# Side-chain edits in a minibinder against a mycobacterial ANTAR domain protein

The chemical problem at this site is to cover a largely nonpolar helical surface while accommodating the charged side chains and exposed backbone around it. The target is an ANTAR domain-containing protein from Mycobacteriaceae, and the binder is a 77-residue miniprotein that presents two helices and adjoining loops. All structures and all effects on binding described here are computed, not measured.

Target sequence: MWPASWTNGYQNAPAQHLDQARTLHLAEGTLMALLRCRDRAAMDDLVEGARSACLSPYAVAAALVSVIAGDSAPDSQDPAHVLVRQRWGALLGL

Starting binder: MSEFSKRERRELIRFIKKILRAMDAGEDEVRVKAGNIEVEITDDGYRVEFAKPGENDEFIQRVAQRMALAFRLRRAN

Computed backbone of the complex, before any changes:
């Protein structure tokens, strides 16, 4: 018998905010690995990259996840994909 | 903290790619192996095993913990 409170908490969360939080956590974990840094430093780098390109941190995080998973075209002109390739491409082996 | 060698970075990138692809495929659990690292992520938590002990083991476990948090936030199927 599983905890009802855990299930209810999960089902009550807004779906859009869960997707954004999940994407940000994935991007943070990825940057921790790429930069060999702590999670705060990874998030700071994500946010600074986003600021430098006038993009939301969520848009940059989604682009990073898409690029590393291989779901984006290598010549995508999407500004978030361009930023990811410019800022972290060498570390990604691109 | 020491830098990753090129080989270590390549293994870690493969590890992350496998985790992301499993999550994108909508699997109920993630079980991936890349070089020295094996990870299992479920709704109950995560487990990381290393074939040989290394100086980056704790760091890699923290990366896996972050990925497991993301896994727990996925929508219920």

Each mutant is built from and compared with the parent, meaning the best design up to that point. Residues belong to the binder unless assigned to the target.

## 1. I13R and L20M

Both edits lie in helix 1, where I13 touches target L34 and L92, and L20 touches target L26 and V65. The mutant's predicted association is disfavored relative to the parent. No reliable binding mode emerges. Arginine may be a poor match for the leucines, but its effect cannot be separated from that of methionine.

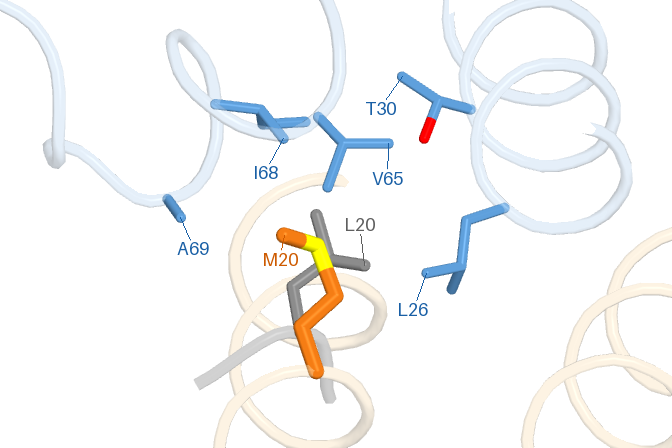
L20M beside target L26, V65 and I68; in all close-ups the old side chain is gray, the new one orange and target residues blue. Each close-up shows one of several predicted models, with close polar atoms joined by dashes; a bond that most other predictions lack is treated as absent in the text.

## 2. K17D and M67P

K17 in helix 1 rests against target I68, and M67 in helix 2 against target L26. This variant is predicted to bind less tightly than the parent. Its placement is uncertain. Proline lacks the amide hydrogen that a helix needs and could distort helix 2, although the shorter, acidic residue at 17 may also contribute.

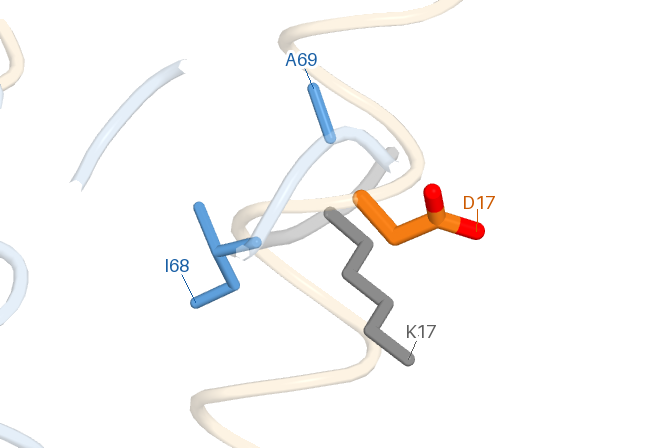
K17D near target I68 and A69, with the mutant superimposed on the parent's pose.

## 3. L20F and A70E

L20 meets target L26 and V65, while A70 in helix 2 meets target R22 and L26. With L20F and A70E, the binder is expected to bind less tightly. No dependable complex is obtained. Both replacements are larger and one is charged, so crowding or charge burial around target L26 is plausible.

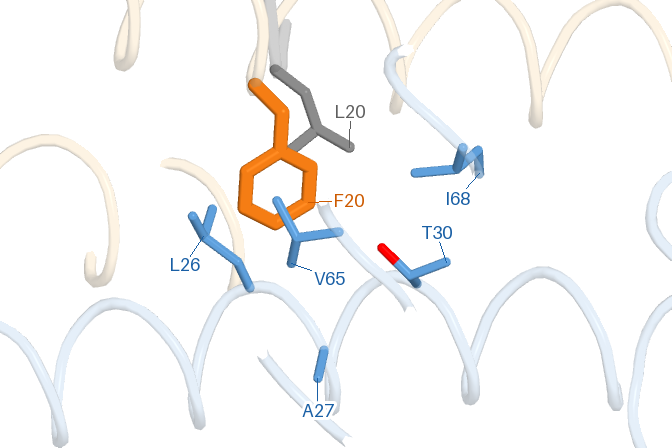
L20F among target L26, T30, V65 and I68, with the mutant overlaid on the parent's pose.

## 4. L12E and N56F

L12 in helix 1 covers target A33, and the loop residue N56 hydrogen-bonds to target R36. For the binder carrying both edits, modelled association is less favorable than for the parent. The binding geometry is unresolved. Either a carboxylate facing nonpolar surface or the removal of a polar partner for the arginine could be responsible.

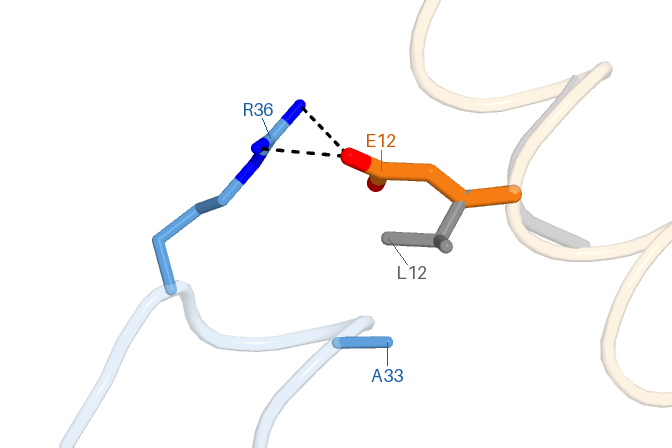
L12E with target A33 and R36.

## 5. F4E and F59W

F4, in the N-terminal loop, lies against target R36; F59, in helix 2, touches target M32, A33 and R36. The mutant is predicted to bind about as tightly as the parent, which is retained. E4 finds no persistent partner, W59 touches only target A33 and R36, and the N56 hydrogen bond disappears. These contacts do not explain the tie, which could conceal opposing effects.

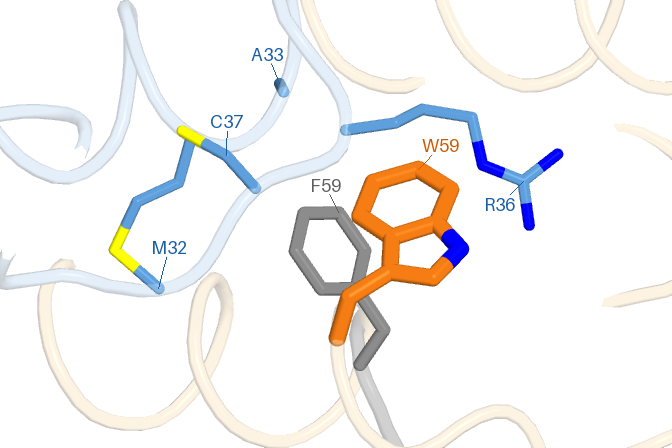
F59W beside target M32, A33, R36 and C37.

## 6. M1R and A70I

The terminal M1 has no stable contact, whereas A70 sits against target R22 and L26. With these edits, weaker binding is expected. The mutant cannot be placed with confidence. Position 70 is the likelier cause, since both glutamate and isoleucine may overfill a space suited to alanine, but neither is tested alone.

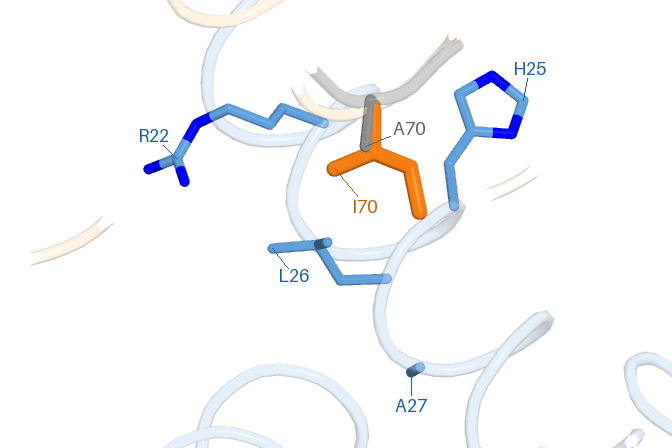
A70I near target R22, H25 and L26, with the mutant superimposed on the parent's pose.

## 7. K17R and F59H

K17 touches target I68, and F59 lies across target M32, A33 and R36. Predicted association is favored over the parent, and both edits are carried forward. R17 hydrogen-bonds to the backbone of target I68. H59 bonds to the backbone of target M32 and contacts target M32, R36 and C37. Both side chains can donate to exposed carbonyls near helix ends, which may explain the gain, though their shares are unknown.

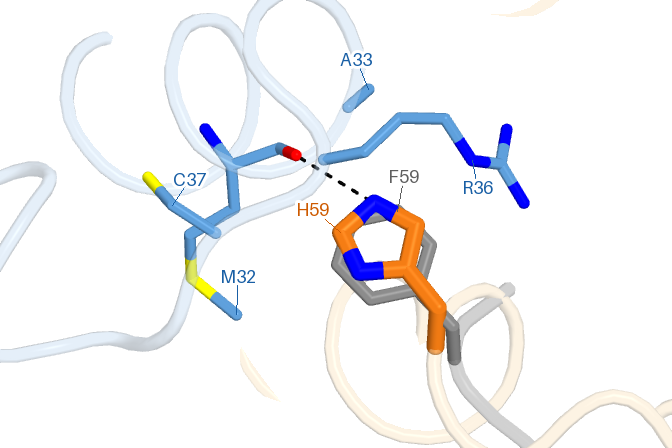
F59H with target M32, A33, R36 and C37.

## 8. D57G and N77T

In the parent, the loop residue D57 forms a salt bridge with target R36, and the terminal N77 grazes target L18. This variant is predicted to bind less tightly. Neither new residue holds a contact. R21 loses its hydrogen bond to the backbone of target A69, R17 gains contact with target I68, and R62 approaches the like-charged target R38. Losing the salt bridge and loosening the loop with glycine are plausible causes.

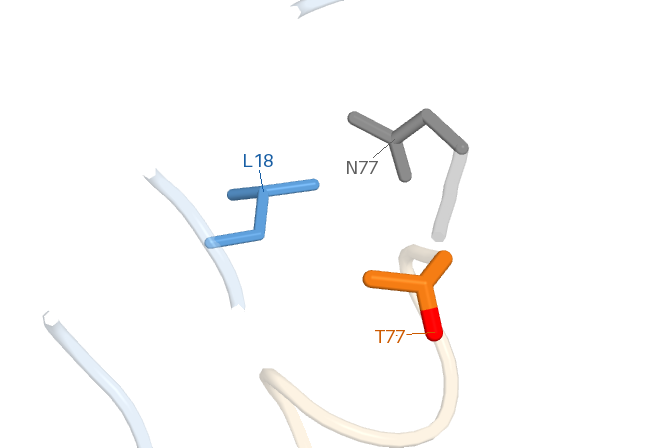
N77T near target L18, with the parent overlaid on the mutant's pose.

## 9. N77Q

This edit lengthens the terminal amide that brushes target L18. With N77Q, the binder is expected to bind about as tightly, and the parent stays. Q77 makes only glancing contact with target D19, suggesting that the terminus contributes little. R62 again nears target R38, so that repulsion alone is unlikely to explain mutant 8.

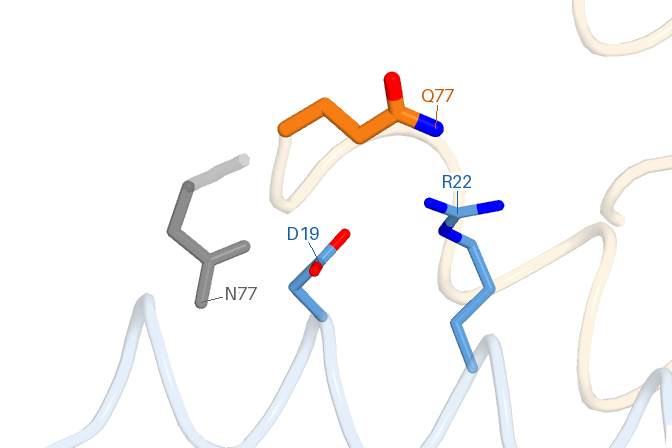
N77Q near target D19 and R22, with the parent overlaid on the mutant's pose.

## 10. V63A and M67Y

These residues are one turn apart in helix 2, with V63 against target M32 and A33, and M67 against target L26 and G29. Computed association is strongly favored over the parent, and both edits are kept.

A63 now touches target G29. Y67 preserves the methionine's contacts and hydrogen-bonds to both the backbone and side chain of target T30. In helix 1, L12 and I16 gain target L34, L20 leaves target A69, and R9 exchanges contact with target L91 for a bond to the backbone of target A90. Tyrosine probably suits this spot because its ring covers the surface left open by glycine while its hydroxyl finds polar partners. Alanine may make room for it, but the pair's contributions are not separated here.

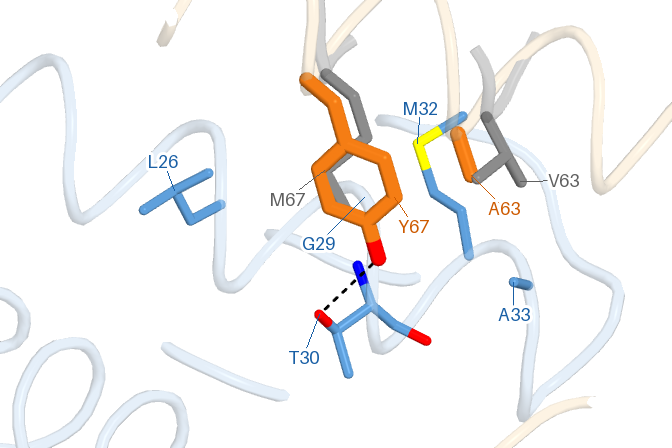
M67Y and V63A facing target L26, G29, T30, M32 and A33.

## 11. R9E and I13S

In helix 1, R9 bonds to the backbone of target A90, and I13 touches target L92. The mutant is predicted to bind far less tightly than the parent. E9 has no lasting contact, and S13 bonds to the backbone of target L91. F4 loses target L34 and R17 loses target A69, although H59 gains backbone bonds to target R36 and C37. Glutamate cannot donate to a carbonyl and serine covers little of a leucine, so either edit could account for the loss.

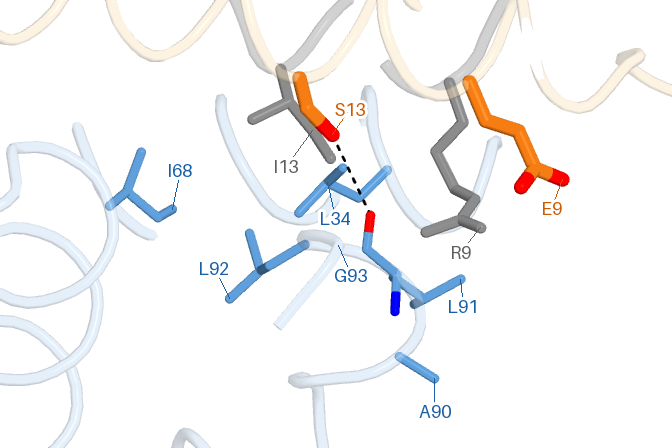
I13S and R9E near target L34, A90, L91 and L92.

## 12. L20E and L69G

L20 now nestles among target L26, V65 and I68, while L69 in helix 2 leans on target H25. With L20E and L69G, much weaker binding is expected. No trustworthy pose remains. A charge in the nonpolar cluster is probably costly, and glycine both removes a contact and tends to destabilize helices.

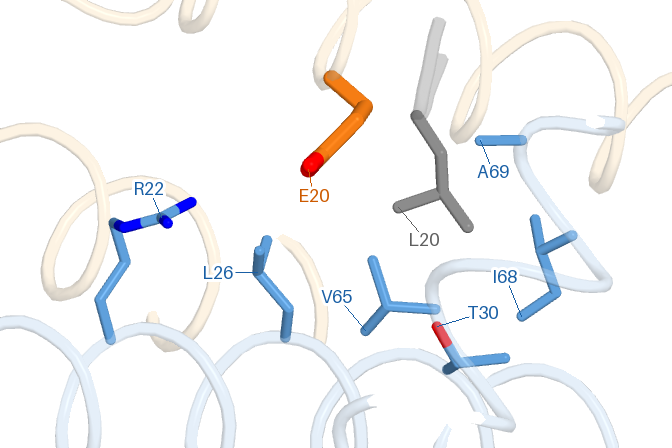
L20E among target L26, T30, V65, I68 and A69.

## 13. L20A

This single edit trims the leucine that meets target L26, V65 and I68. Predicted association is strongly disfavored relative to the parent. A20 only skims target V65 and A69, and a new contact between R74 and target R22 does not compensate. The leucine's nonpolar bulk thus appears important. Size and shape may both matter, since the methionine and phenylalanine mutants also fare worse, albeit with accompanying edits.

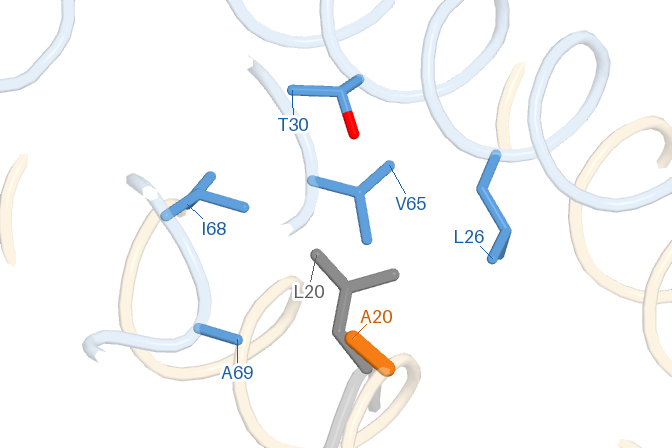
L20A with target L26, V65, I68 and A69.

## 14. R66K and Y67L

In helix 2, R66 forms salt bridges with target E28 and D39 and lies along target G29 and M32. Y67 covers target L26 and G29 and bonds to target T30. This variant is predicted to bind much less tightly. K66 keeps the salt bridges, and L67 keeps the nonpolar contacts but cannot bond to the threonine. R9 also loses its backbone bond, while D57 and H59 gain polar contacts with target R36. The missing tyrosine is the leading suspect, though lysine may contribute.

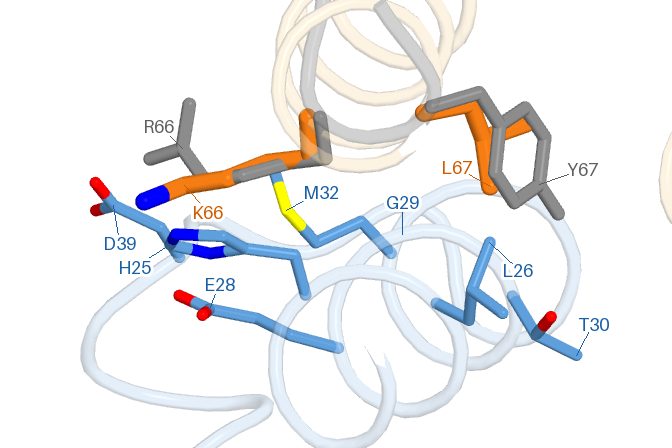
R66K and Y67L opposite target L26, E28, G29, T30 and D39.

## 15. F4W

The loop residue F4 rests on target L34 and R36. With F4W, the binder is expected to bind more tightly, and this mutant becomes the parent. W4 preserves those contacts and adds a hydrogen bond to the backbone of target A33. The indole NH, which phenylalanine lacks, offers a likely explanation. Other contacts shift too: I13 reaches target L34, D57 pairs with target R36, R9 gives up its bond to target A90, and L20 leaves target V65.

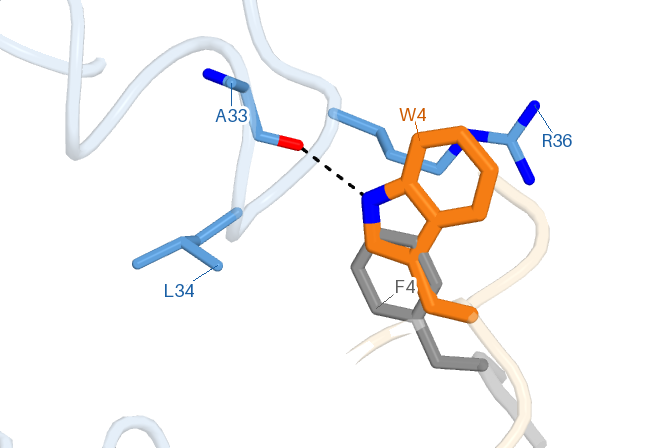
F4W beside target A33, L34 and R36.

## 16. L73V

Near the end of helix 2, L73 touches target A21 and R22. Modelled association for the valine mutant is disfavored relative to the parent. V73 retains target R22 but trades target A21 for L18. Its shorter, β-branched side chain may fit less well and is generally less favorable in a helix.

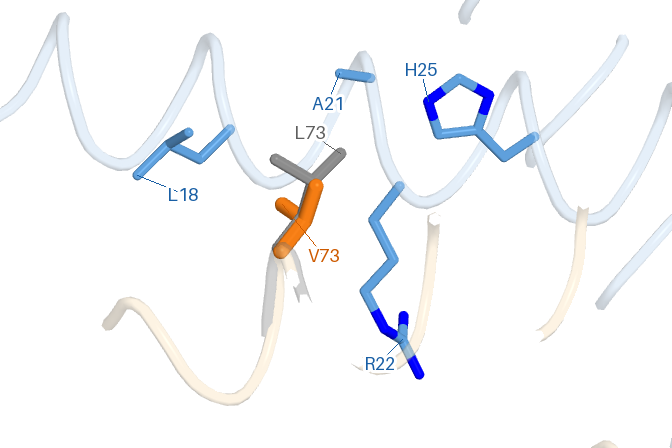
L73V among target L18, A21, R22 and H25.

## 17. Y67L

Y67, which covers target L26 and G29 and bonds to target T30, is here replaced alone. The variant is predicted to bind far less tightly than the parent. L67 keeps the nonpolar contacts but loses the hydrogen bonds; A63 shifts from target G29 to A33, and H59 leaves target C37. This edit could by itself explain mutant 14. It supports a major role for tyrosine, without distinguishing the hydroxyl's contribution from the ring's.

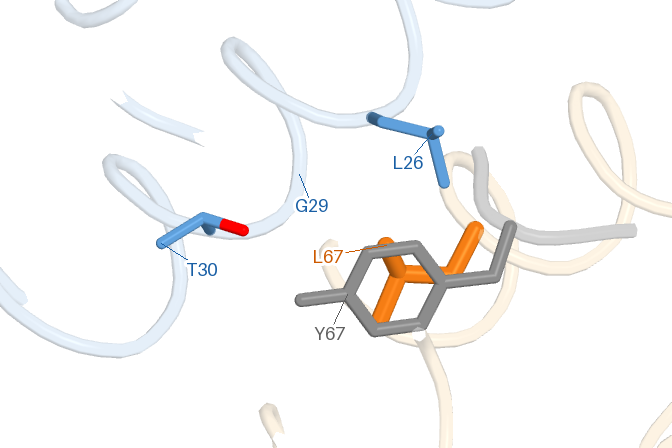
Y67L with target L26, G29 and T30.

## The resulting design

The best design overall is mutant 15, carrying F4W, K17R, F59H, V63A and M67Y. Its interface is modelled with confidence, and it is predicted to bind far more tightly than the starting binder.

Final binder: MSEWSKRERRELIRFIRKILRAMDAGEDEVRVKAGNIEVEITDDGYRVEFAKPGENDEHIQRAAQRYALAFRLRRAN

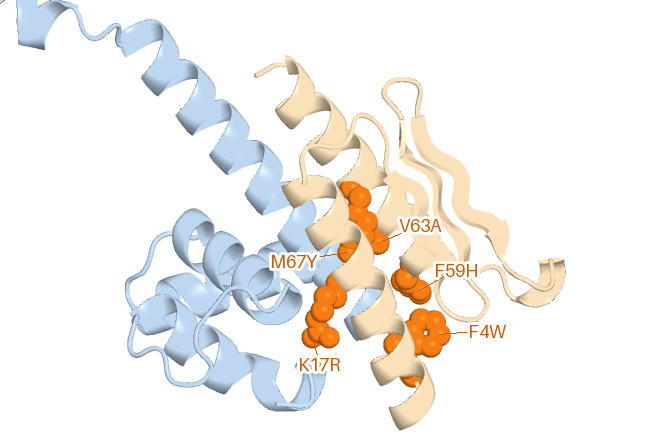
The final complex, with the target pale blue, the binder pale orange and side chains that differ from the start shown as orange spheres.

## What the predictions favor

The predictions favor nonpolar coverage combined with well-placed hydrogen-bond donors. Single edits give the firmest evidence: tyrosine at 67 facing target G29 and T30, leucine at 20 against target L26 and I68, tryptophan at 4 reaching the backbone of target A33, and leucine at 73 against target A21 and R22.

Paired edits and modelled contacts suggest the rest. Aliphatic residues at 12, 13 and 16 cover the patch around target L34, and alanines at 63 and 70 suit close approaches to the target helix. In the final model, R9, R17 and H59 bond to the backbone at target L91, I68 and R36, respectively. R66 complements target E28 and D39, and D57 complements target R36. Position 77 appears to matter little.

The predictions argue against shrinking L20 or L73 and against replacing Y67 with leucine. More tentatively, they discourage charges on the nonpolar face, bulk at 70, and proline or glycine within helix 2.